# Fitting a nanobody to a Rhodomicrobium anti-anti-sigma factor

The starting design is a 123-residue nanobody modelled against a helix and a neighbouring strand of its target, the Rhodomicrobium anti-anti-sigma factor (antagonist of RsbW). Every structure and binding effect described here is computed rather than measured.

Target sequence: MTSTDAKTLELPGTLDIRTVPELKESLVAMLAVSPDLRVIGSDVAIATTPGLQLLMSAACSAEKQGGSLVLVDPSQTLQAAFTDIGCSSLITDWSKADG

Starting nanobody: QVQLQESGGGLVQAGSSLRLACAATGSTSGITAMGWYRQAPGKQRGMVAIIVRFVDDLYADSVKGRFTISRDNAKNTVYLQMNSLKPEDTATYYCHAREYDRYSYDGYAYDYWGQGTQVTVSS

This is the structural model for those sequences.
């Protein structure tokens, strides 16, 4: 119950090979200060497999530290991308992780 | 290659302010994160403040509200404004930069550190 200082990452409009490295660095830095990740997905207009894999990896890393990833306001594009790879349940799970 | 030069450390009394600066030179276009870490005697090096993309600046809980990190992109310089200094802030402060190798998708990254600048806060 330490969510008062949880940091929020705002996903860019494009999740692909060109943005994933910088996103990864930011998520790693966030995990260094808190095991809980709060990620806003409302701006995502293009999402490719590297971006989806990064989010799944970040959620796993948060759980290993005793926390969780919460995904806030995922765009329709982001939801469709996870559905396309058979992982729509992750969107649901992440929406309620710290609820 | 990236080279980091720190400045602004010193000996001050509790309650005082200091401003640290770290100028990055060299091939800086690949830097994805910059920030400040500190190490007190007998302790491990710990994060103080970091500027990364896509999230508000990150701070250690012990400095939140007292320290402010900022960046001057034109000068490739990051600053740490340290207000209301306490004896517990006494440490060597290190500038850090992280560079992503865009030709390596395996997550190869390079870390660059300054030589450190001493901050001593007397009671």

Numbering runs sequentially along each chain, not by an antibody scheme, and all swaps are in the binder.

The binder's CDR2 loop supplies much of the interface. Its Phe54 nestles among target Leu9, Pro12, Glu22 and Leu23 and shares a backbone hydrogen bond with target Glu10. Binder Val55 and Leu58 each span strand and helix, both reaching target Met30. On the helix, binder Arg53 forms a salt bridge with target Glu22, while Arg98 of CDR3 forms another with target Glu25.

Each mutant is compared with the working design, meaning the best so far.

## 1. Val55Ala and Tyr100Arg

Problem: What consequence do these swaps have for predicted binding?

Solution: Predicted binding becomes stronger, and both enter the working design. Binder Ala55 gives up target Thr8 but still touches target Leu9 and Met30. In CDR3, Arg100 keeps the tyrosine's contact with target Pro21 and adds a salt bridge to target Glu25. Binder Thr32 gains a hydrogen bond to that glutamate, while framework Met47 leaves target Val33. Better pairing of the acidic side chain plausibly helps, though neither swap is tested alone.

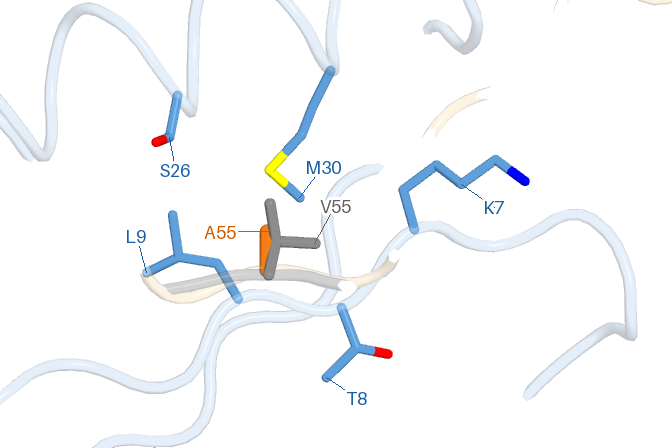
Val55Ala, with the old side chain gray, the new one orange, and target residues including Thr8, Leu9 and Met30 blue. In every panel, a dashed line is a polar contact in that particular model; the description keeps to bonds found in a majority of the models.

## 2. Phe54Trp, Asp56Glu and Asp57Pro

Problem: How would you characterise the binding outcome of these CDR2 swaps?

Solution: Modelled binding improves, and all three are carried forward. Binder Trp54 has the same partners as the phenylalanine. Binder Glu56 keeps the aspartate's backbone hydrogen bond to target Thr8 and adds another bond to it, perhaps through its longer reach. Binder position 57 makes no lasting contact before or after, although proline may stiffen the loop.

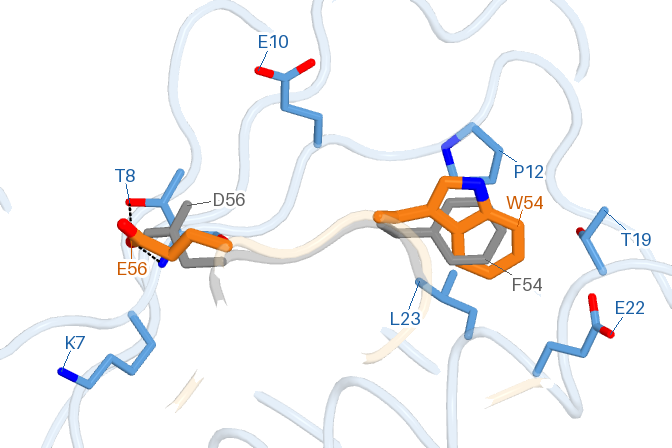
Phe54Trp and Asp56Glu beside target Thr8, Glu10, Pro12, Glu22 and Leu23.

## 3. Ala55Lys and Glu56Leu

Problem: If we make these swaps, do we lose affinity?

Solution: Yes, predicted affinity falls sharply, so the working design stands. The mutant cannot be placed reliably on the target, leaving only the old contacts to reason from. Lysine would bring a long, charged side chain against hydrophobic target Leu9 and Met30, and a leucine side chain cannot hydrogen-bond to target Thr8.

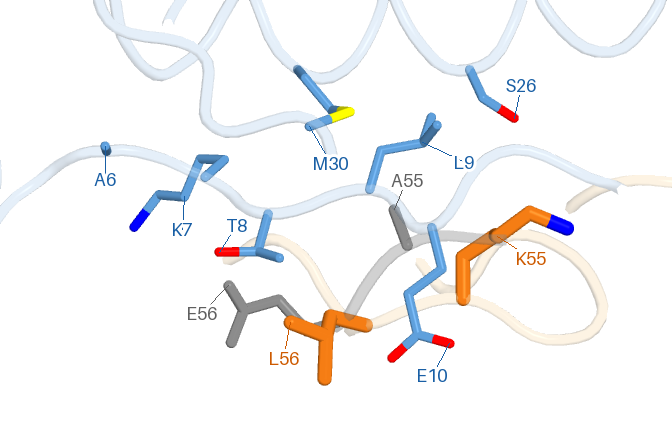
Ala55Lys and Glu56Leu, overlaid on the earlier pose, near target Thr8, Leu9 and Met30.

## 4. Ile50Met and Arg100Ser

Problem: What is the effect of this pair on binding to the target?

Solution: Very unfavourable: predicted binding suffers, and neither swap is kept. Binder Ile50 only grazes target Ala29, and methionine finds no steady partner. Binder Ser100 touches target Glu25 but cannot replace the arginine's salt bridge, a likely cost. The backbone bond from binder Glu56 to target Thr8 also disappears.

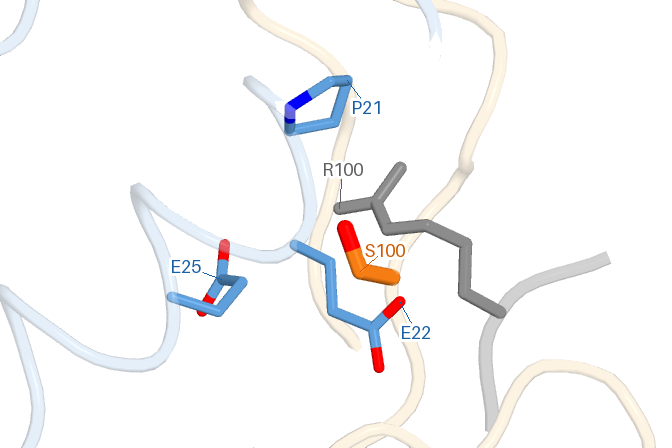
Arg100Ser with target Pro21, Glu22 and Glu25.

## 5. Ala55Asn and Arg102His

Problem: Is this mutant an upgrade?

Solution: No, it is a large predicted downgrade and is set aside. No trustworthy binding arrangement emerges. Asparagine would put a polar amide where alanine meets target Leu9 and Met30. Arg102 of CDR3 merely brushes target Glu22, though losing its charge near that acid could also matter.

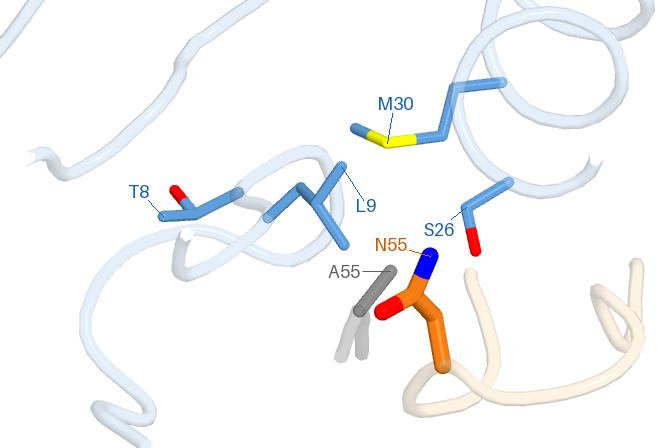
Ala55Asn among target Thr8, Leu9, Ser26 and Met30.

## 6. Thr32Pro and Arg100Phe

Problem: Is predicted binding lower or higher after these swaps?

Solution: It is predicted to be lower, and the working design stays. In CDR1, Pro32 still rests against target Glu22 but lacks the threonine's hydrogen bond to target Glu25. Binder Phe100 lies against target Pro21 and Glu22, without the arginine's salt bridge. The added packing apparently does not repay the lost polar bonds.

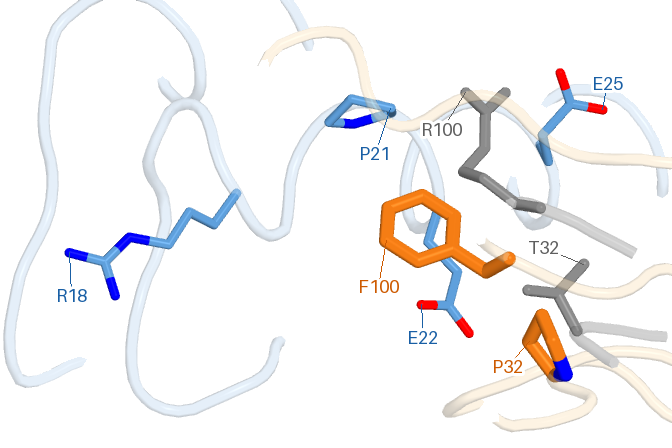
Arg100Phe and Thr32Pro near target Pro21, Glu22 and Glu25.

## 7. Leu58Gly and Ala109Met

Problem: What do these swaps do to binding?

Solution: Computed binding becomes much weaker, and both are dropped. The mutant has no dependable placement. Binder Leu58 covers target Lys7, Ala29, Met30 and Val33, a largely hydrophobic patch that glycine would leave bare. Ala109 of CDR3 hardly reaches target Glu25, and methionine might crowd that spot.

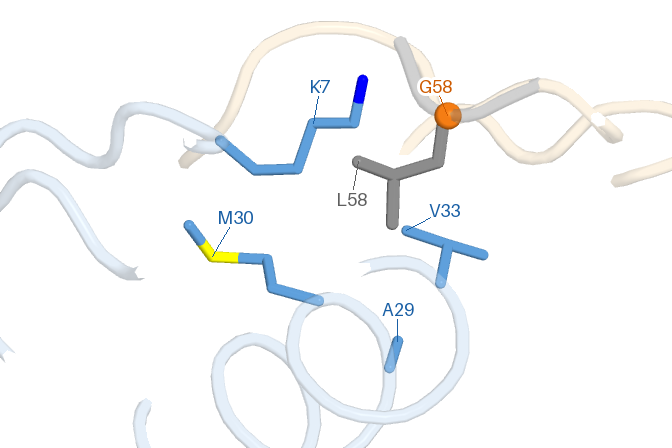
Leu58Gly, overlaid on the earlier pose, with target Lys7, Ala29, Met30 and Val33.

## 8. Val52Pro, Arg98Glu and Arg100Lys

Problem: What binding outcome would you expect from this trio?

Solution: Predicted binding is severely impaired, and nothing is retained. The modelled complex is too uncertain to show new contacts. Both binder arginines form salt bridges with target Glu25; lysine preserves the charge, but glutamate would probably repel it. Proline could also distort CDR2 where binder Val52 meets target Ser26.

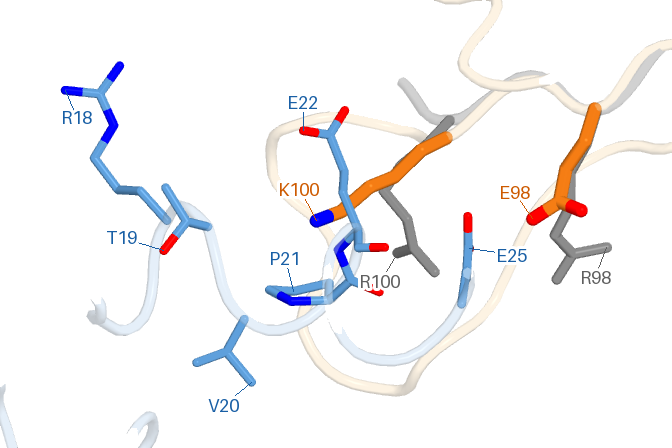
Arg100Lys and Arg98Glu, overlaid on the earlier pose, near target Pro21, Glu22 and Glu25.

## 9. Val52Leu, Leu58Pro and Ala109Gly

Problem: Do we lose affinity with these swaps?

Solution: Yes, expected affinity drops steeply, and the mutant is discarded. It settles into no convincing position. Leucine may be too bulky where binder Val52 touches target Ser26, while proline would reduce the cover over target Met30 and its neighbours and constrain the backbone. Glycine removes a methyl group that only skims target Glu25.

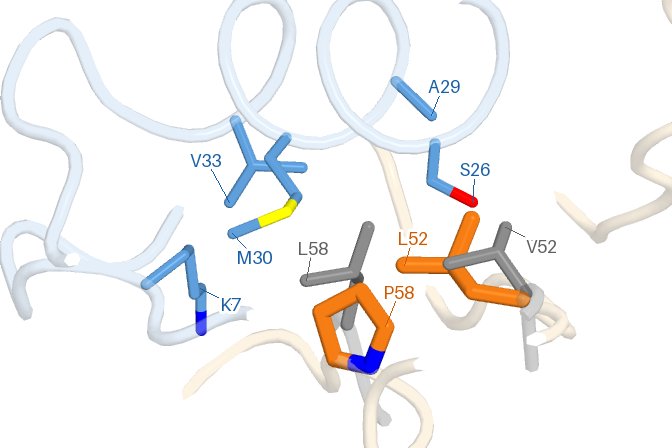
Leu58Pro and Val52Leu with target Lys7, Ser26, Ala29, Met30 and Val33.

## 10. Trp54Phe and Arg100Trp

Problem: How would you characterise this pair's effect on binding?

Solution: Strongly unfavourable in the prediction, so the working design is unchanged. Binder Phe54 keeps all the tryptophan's partners. Binder Trp100 leans on target Pro21 and forfeits the salt bridge to target Glu25, making it the likelier cause. Binder Glu56 also loses its backbone bond to target Thr8.

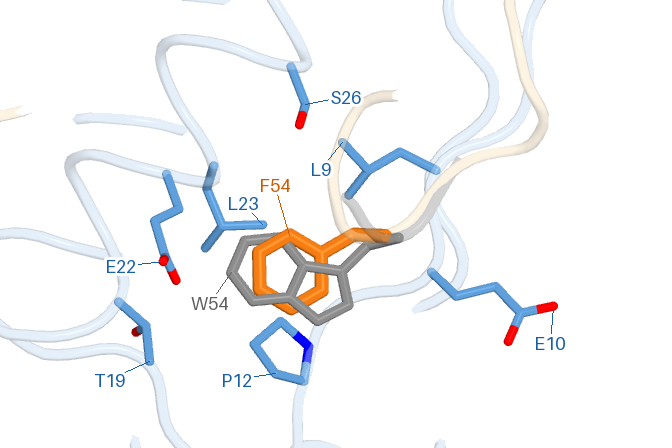
Trp54Phe among target Leu9, Glu10, Pro12, Glu22 and Leu23.

## 11. Arg53Asn, Glu56Asp and Arg98Lys

Problem: Do these swaps amount to an upgrade?

Solution: No, the model gives a steep downgrade, and none is adopted. How the mutant would sit is unresolved. Neutral asparagine cannot reproduce binder Arg53's salt bridge to target Glu22. The other swaps conserve charge but shorten the side chains reaching target Thr8 and Glu25, so each could contribute.

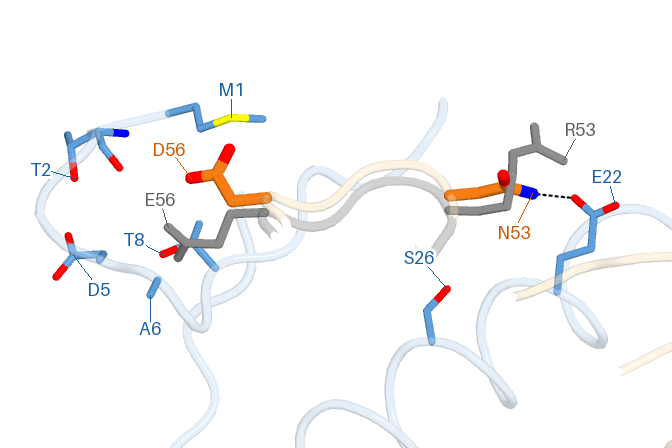
Arg53Asn and Glu56Asp with target residues including Thr8, Glu22 and Ser26.

## 12. Thr32Ser and Arg100Tyr

Problem: Does binding end up lower or higher?

Solution: Computed binding is lower, and neither swap stays. Binder Ser32 still touches target Glu22 but, despite its hydroxyl, loses the hydrogen bond to target Glu25. Binder Tyr100 returns to target Pro21 with no salt bridge. As in mutant 6, depriving target Glu25 of polar partners seems costly.

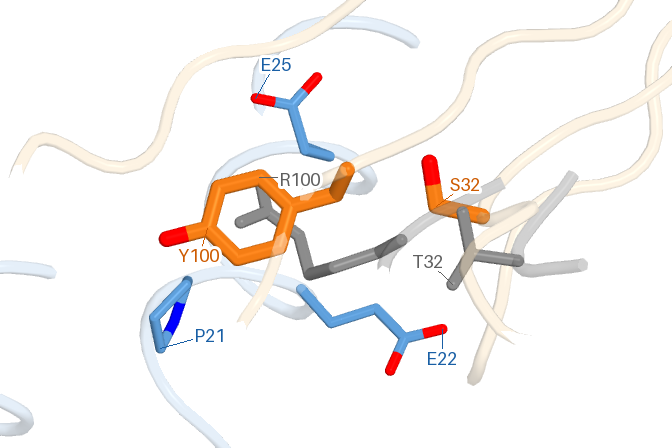
Arg100Tyr and Thr32Ser beside target Pro21, Glu22 and Glu25.

## 13. Arg53Trp and Leu58Thr

Problem: What follows for binding from these CDR2 swaps?

Solution: Predicted binding becomes far weaker, and the working design holds. No reliable complex is found. Tryptophan lacks the charge that pairs binder Arg53 with target Glu22. Threonine is shorter and more polar than leucine, probably a poor match for target Ala29, Met30 and Val33.

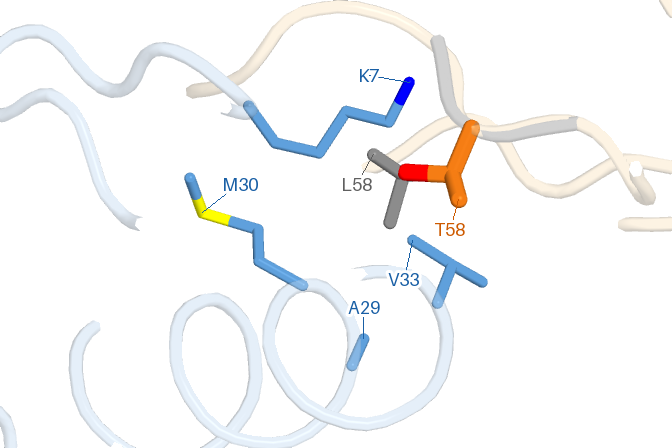
Leu58Thr, overlaid on the earlier pose, against target Lys7, Ala29, Met30 and Val33.

## 14. Thr32Trp and Arg53Pro

Problem: How would you describe the binding outcome here?

Solution: Modelled binding is greatly impaired, and both swaps are left behind. The mutant's placement is uncertain. Tryptophan would replace the small hydroxyl partner of target Glu25 with a large ring. Proline would remove the salt bridge to target Glu22 and, lacking an amide hydrogen, might break binder Arg53's backbone bond to target Ser26.

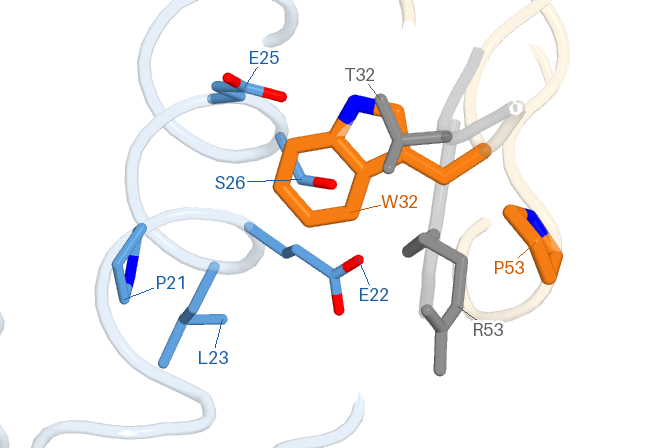
Thr32Trp and Arg53Pro, overlaid on the earlier pose, near target Glu22, Glu25 and Ser26.

## 15. Ala55Gln and Glu56Ser

Problem: Does making this pair cost affinity?

Solution: Yes, predicted affinity falls a long way, and the pair is rejected. Again there is no credible bound structure. Glutamine, like lysine and asparagine, may be too large or polar beside target Leu9 and Met30. Serine may be too short to bond with target Thr8 as glutamate does.

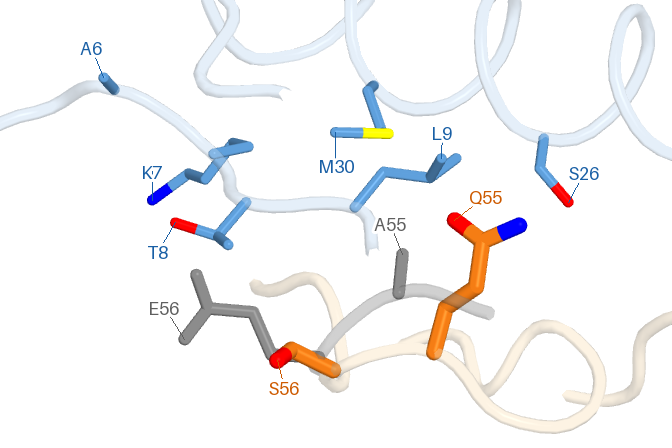
Ala55Gln and Glu56Ser, overlaid on the earlier pose, with target Thr8, Leu9 and Met30.

## 16. Leu58Ser and Ala109Gly

Problem: What effect do these swaps have on binding?

Solution: A very unfavourable one: computed binding suffers, and neither is carried forward. Binder Ser58 retains target Lys7 but loses target Ala29, Met30 and Val33, suggesting that this patch needs hydrophobic cover.

Other contacts shift too. Target Glu25 gains a backbone hydrogen bond from binder Gly109 and contact with binder Thr32, but loses its salt bridge with binder Arg100 and its packing against binder Arg98. Binder Val52 reaches target Ala29, binder Glu56 loses its backbone bond to target Thr8, and binder Asp61 approaches the like-charged target Asp5.

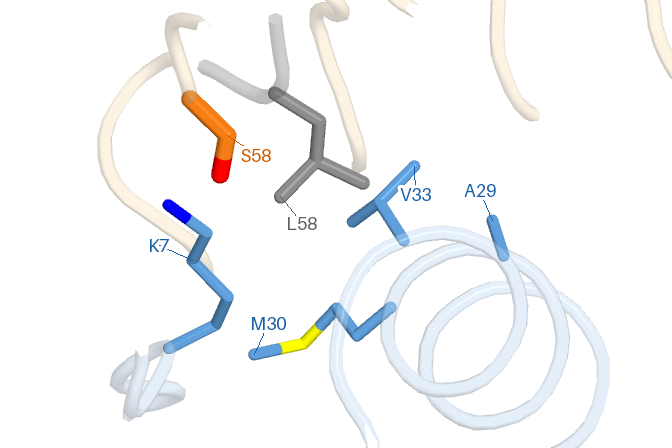
Leu58Ser with target Lys7, Ala29, Met30 and Val33.

## 17. Ala33Ile and Trp54Phe

Problem: Is this combination an upgrade?

Solution: Yes, it is a predicted upgrade, and both swaps join the working design. In CDR1, Ala33 has no stable target contact, whereas the larger isoleucine rests against target Glu25. Binder Phe54 keeps the tryptophan's partners, while binder Glu56 loses its backbone bond to target Thr8. The isoleucine's added packing is a plausible explanation, but it is not tested alone.

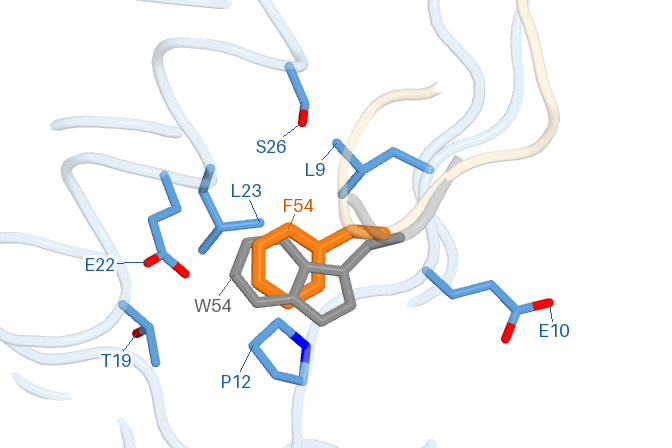
Trp54Phe beside target Leu9, Glu10, Pro12, Glu22 and Leu23.

## What this target wants from a binder

Mutant 17 is the best design overall, with a confidently modelled interface and far better predicted binding than the start. It carries Ala33Ile, Val55Ala, Asp56Glu, Asp57Pro and Tyr100Arg.

Final sequence: QVQLQESGGGLVQAGSSLRLACAATGSTSGITIMGWYRQAPGKQRGMVAIIVRFAEPLYADSVKGRFTISRDNAKNTVYLQMNSLKPEDTATYYCHARERDRYSYDGYAYDYWGQGTQVTVSS

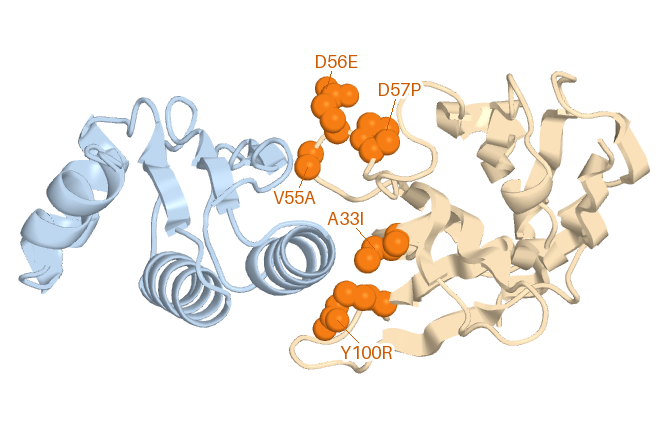
The final complex, with the target pale blue, the binder pale orange and side chains that differ from the start as orange spheres.

Every mutant combines swaps, so preferences at single positions are inferences. Along the acidic face of the target helix, the predictions favour positive charges and hydrogen-bond donors: binder Arg53 for target Glu22, and binder Arg98, Arg100 and Thr32 for target Glu25, with binder Ile33 packed alongside.

Between strand and helix, they favour well-fitted hydrophobic side chains in CDR2. That means valine at binder position 52, phenylalanine or tryptophan at 54, a small nonpolar residue such as alanine at 55, and leucine at 58.

The predictions argue against larger polar residues at binder position 55, small residues or proline at 58, and trading the interface arginines for neutral or acidic side chains, even aromatic ones that offer extra packing.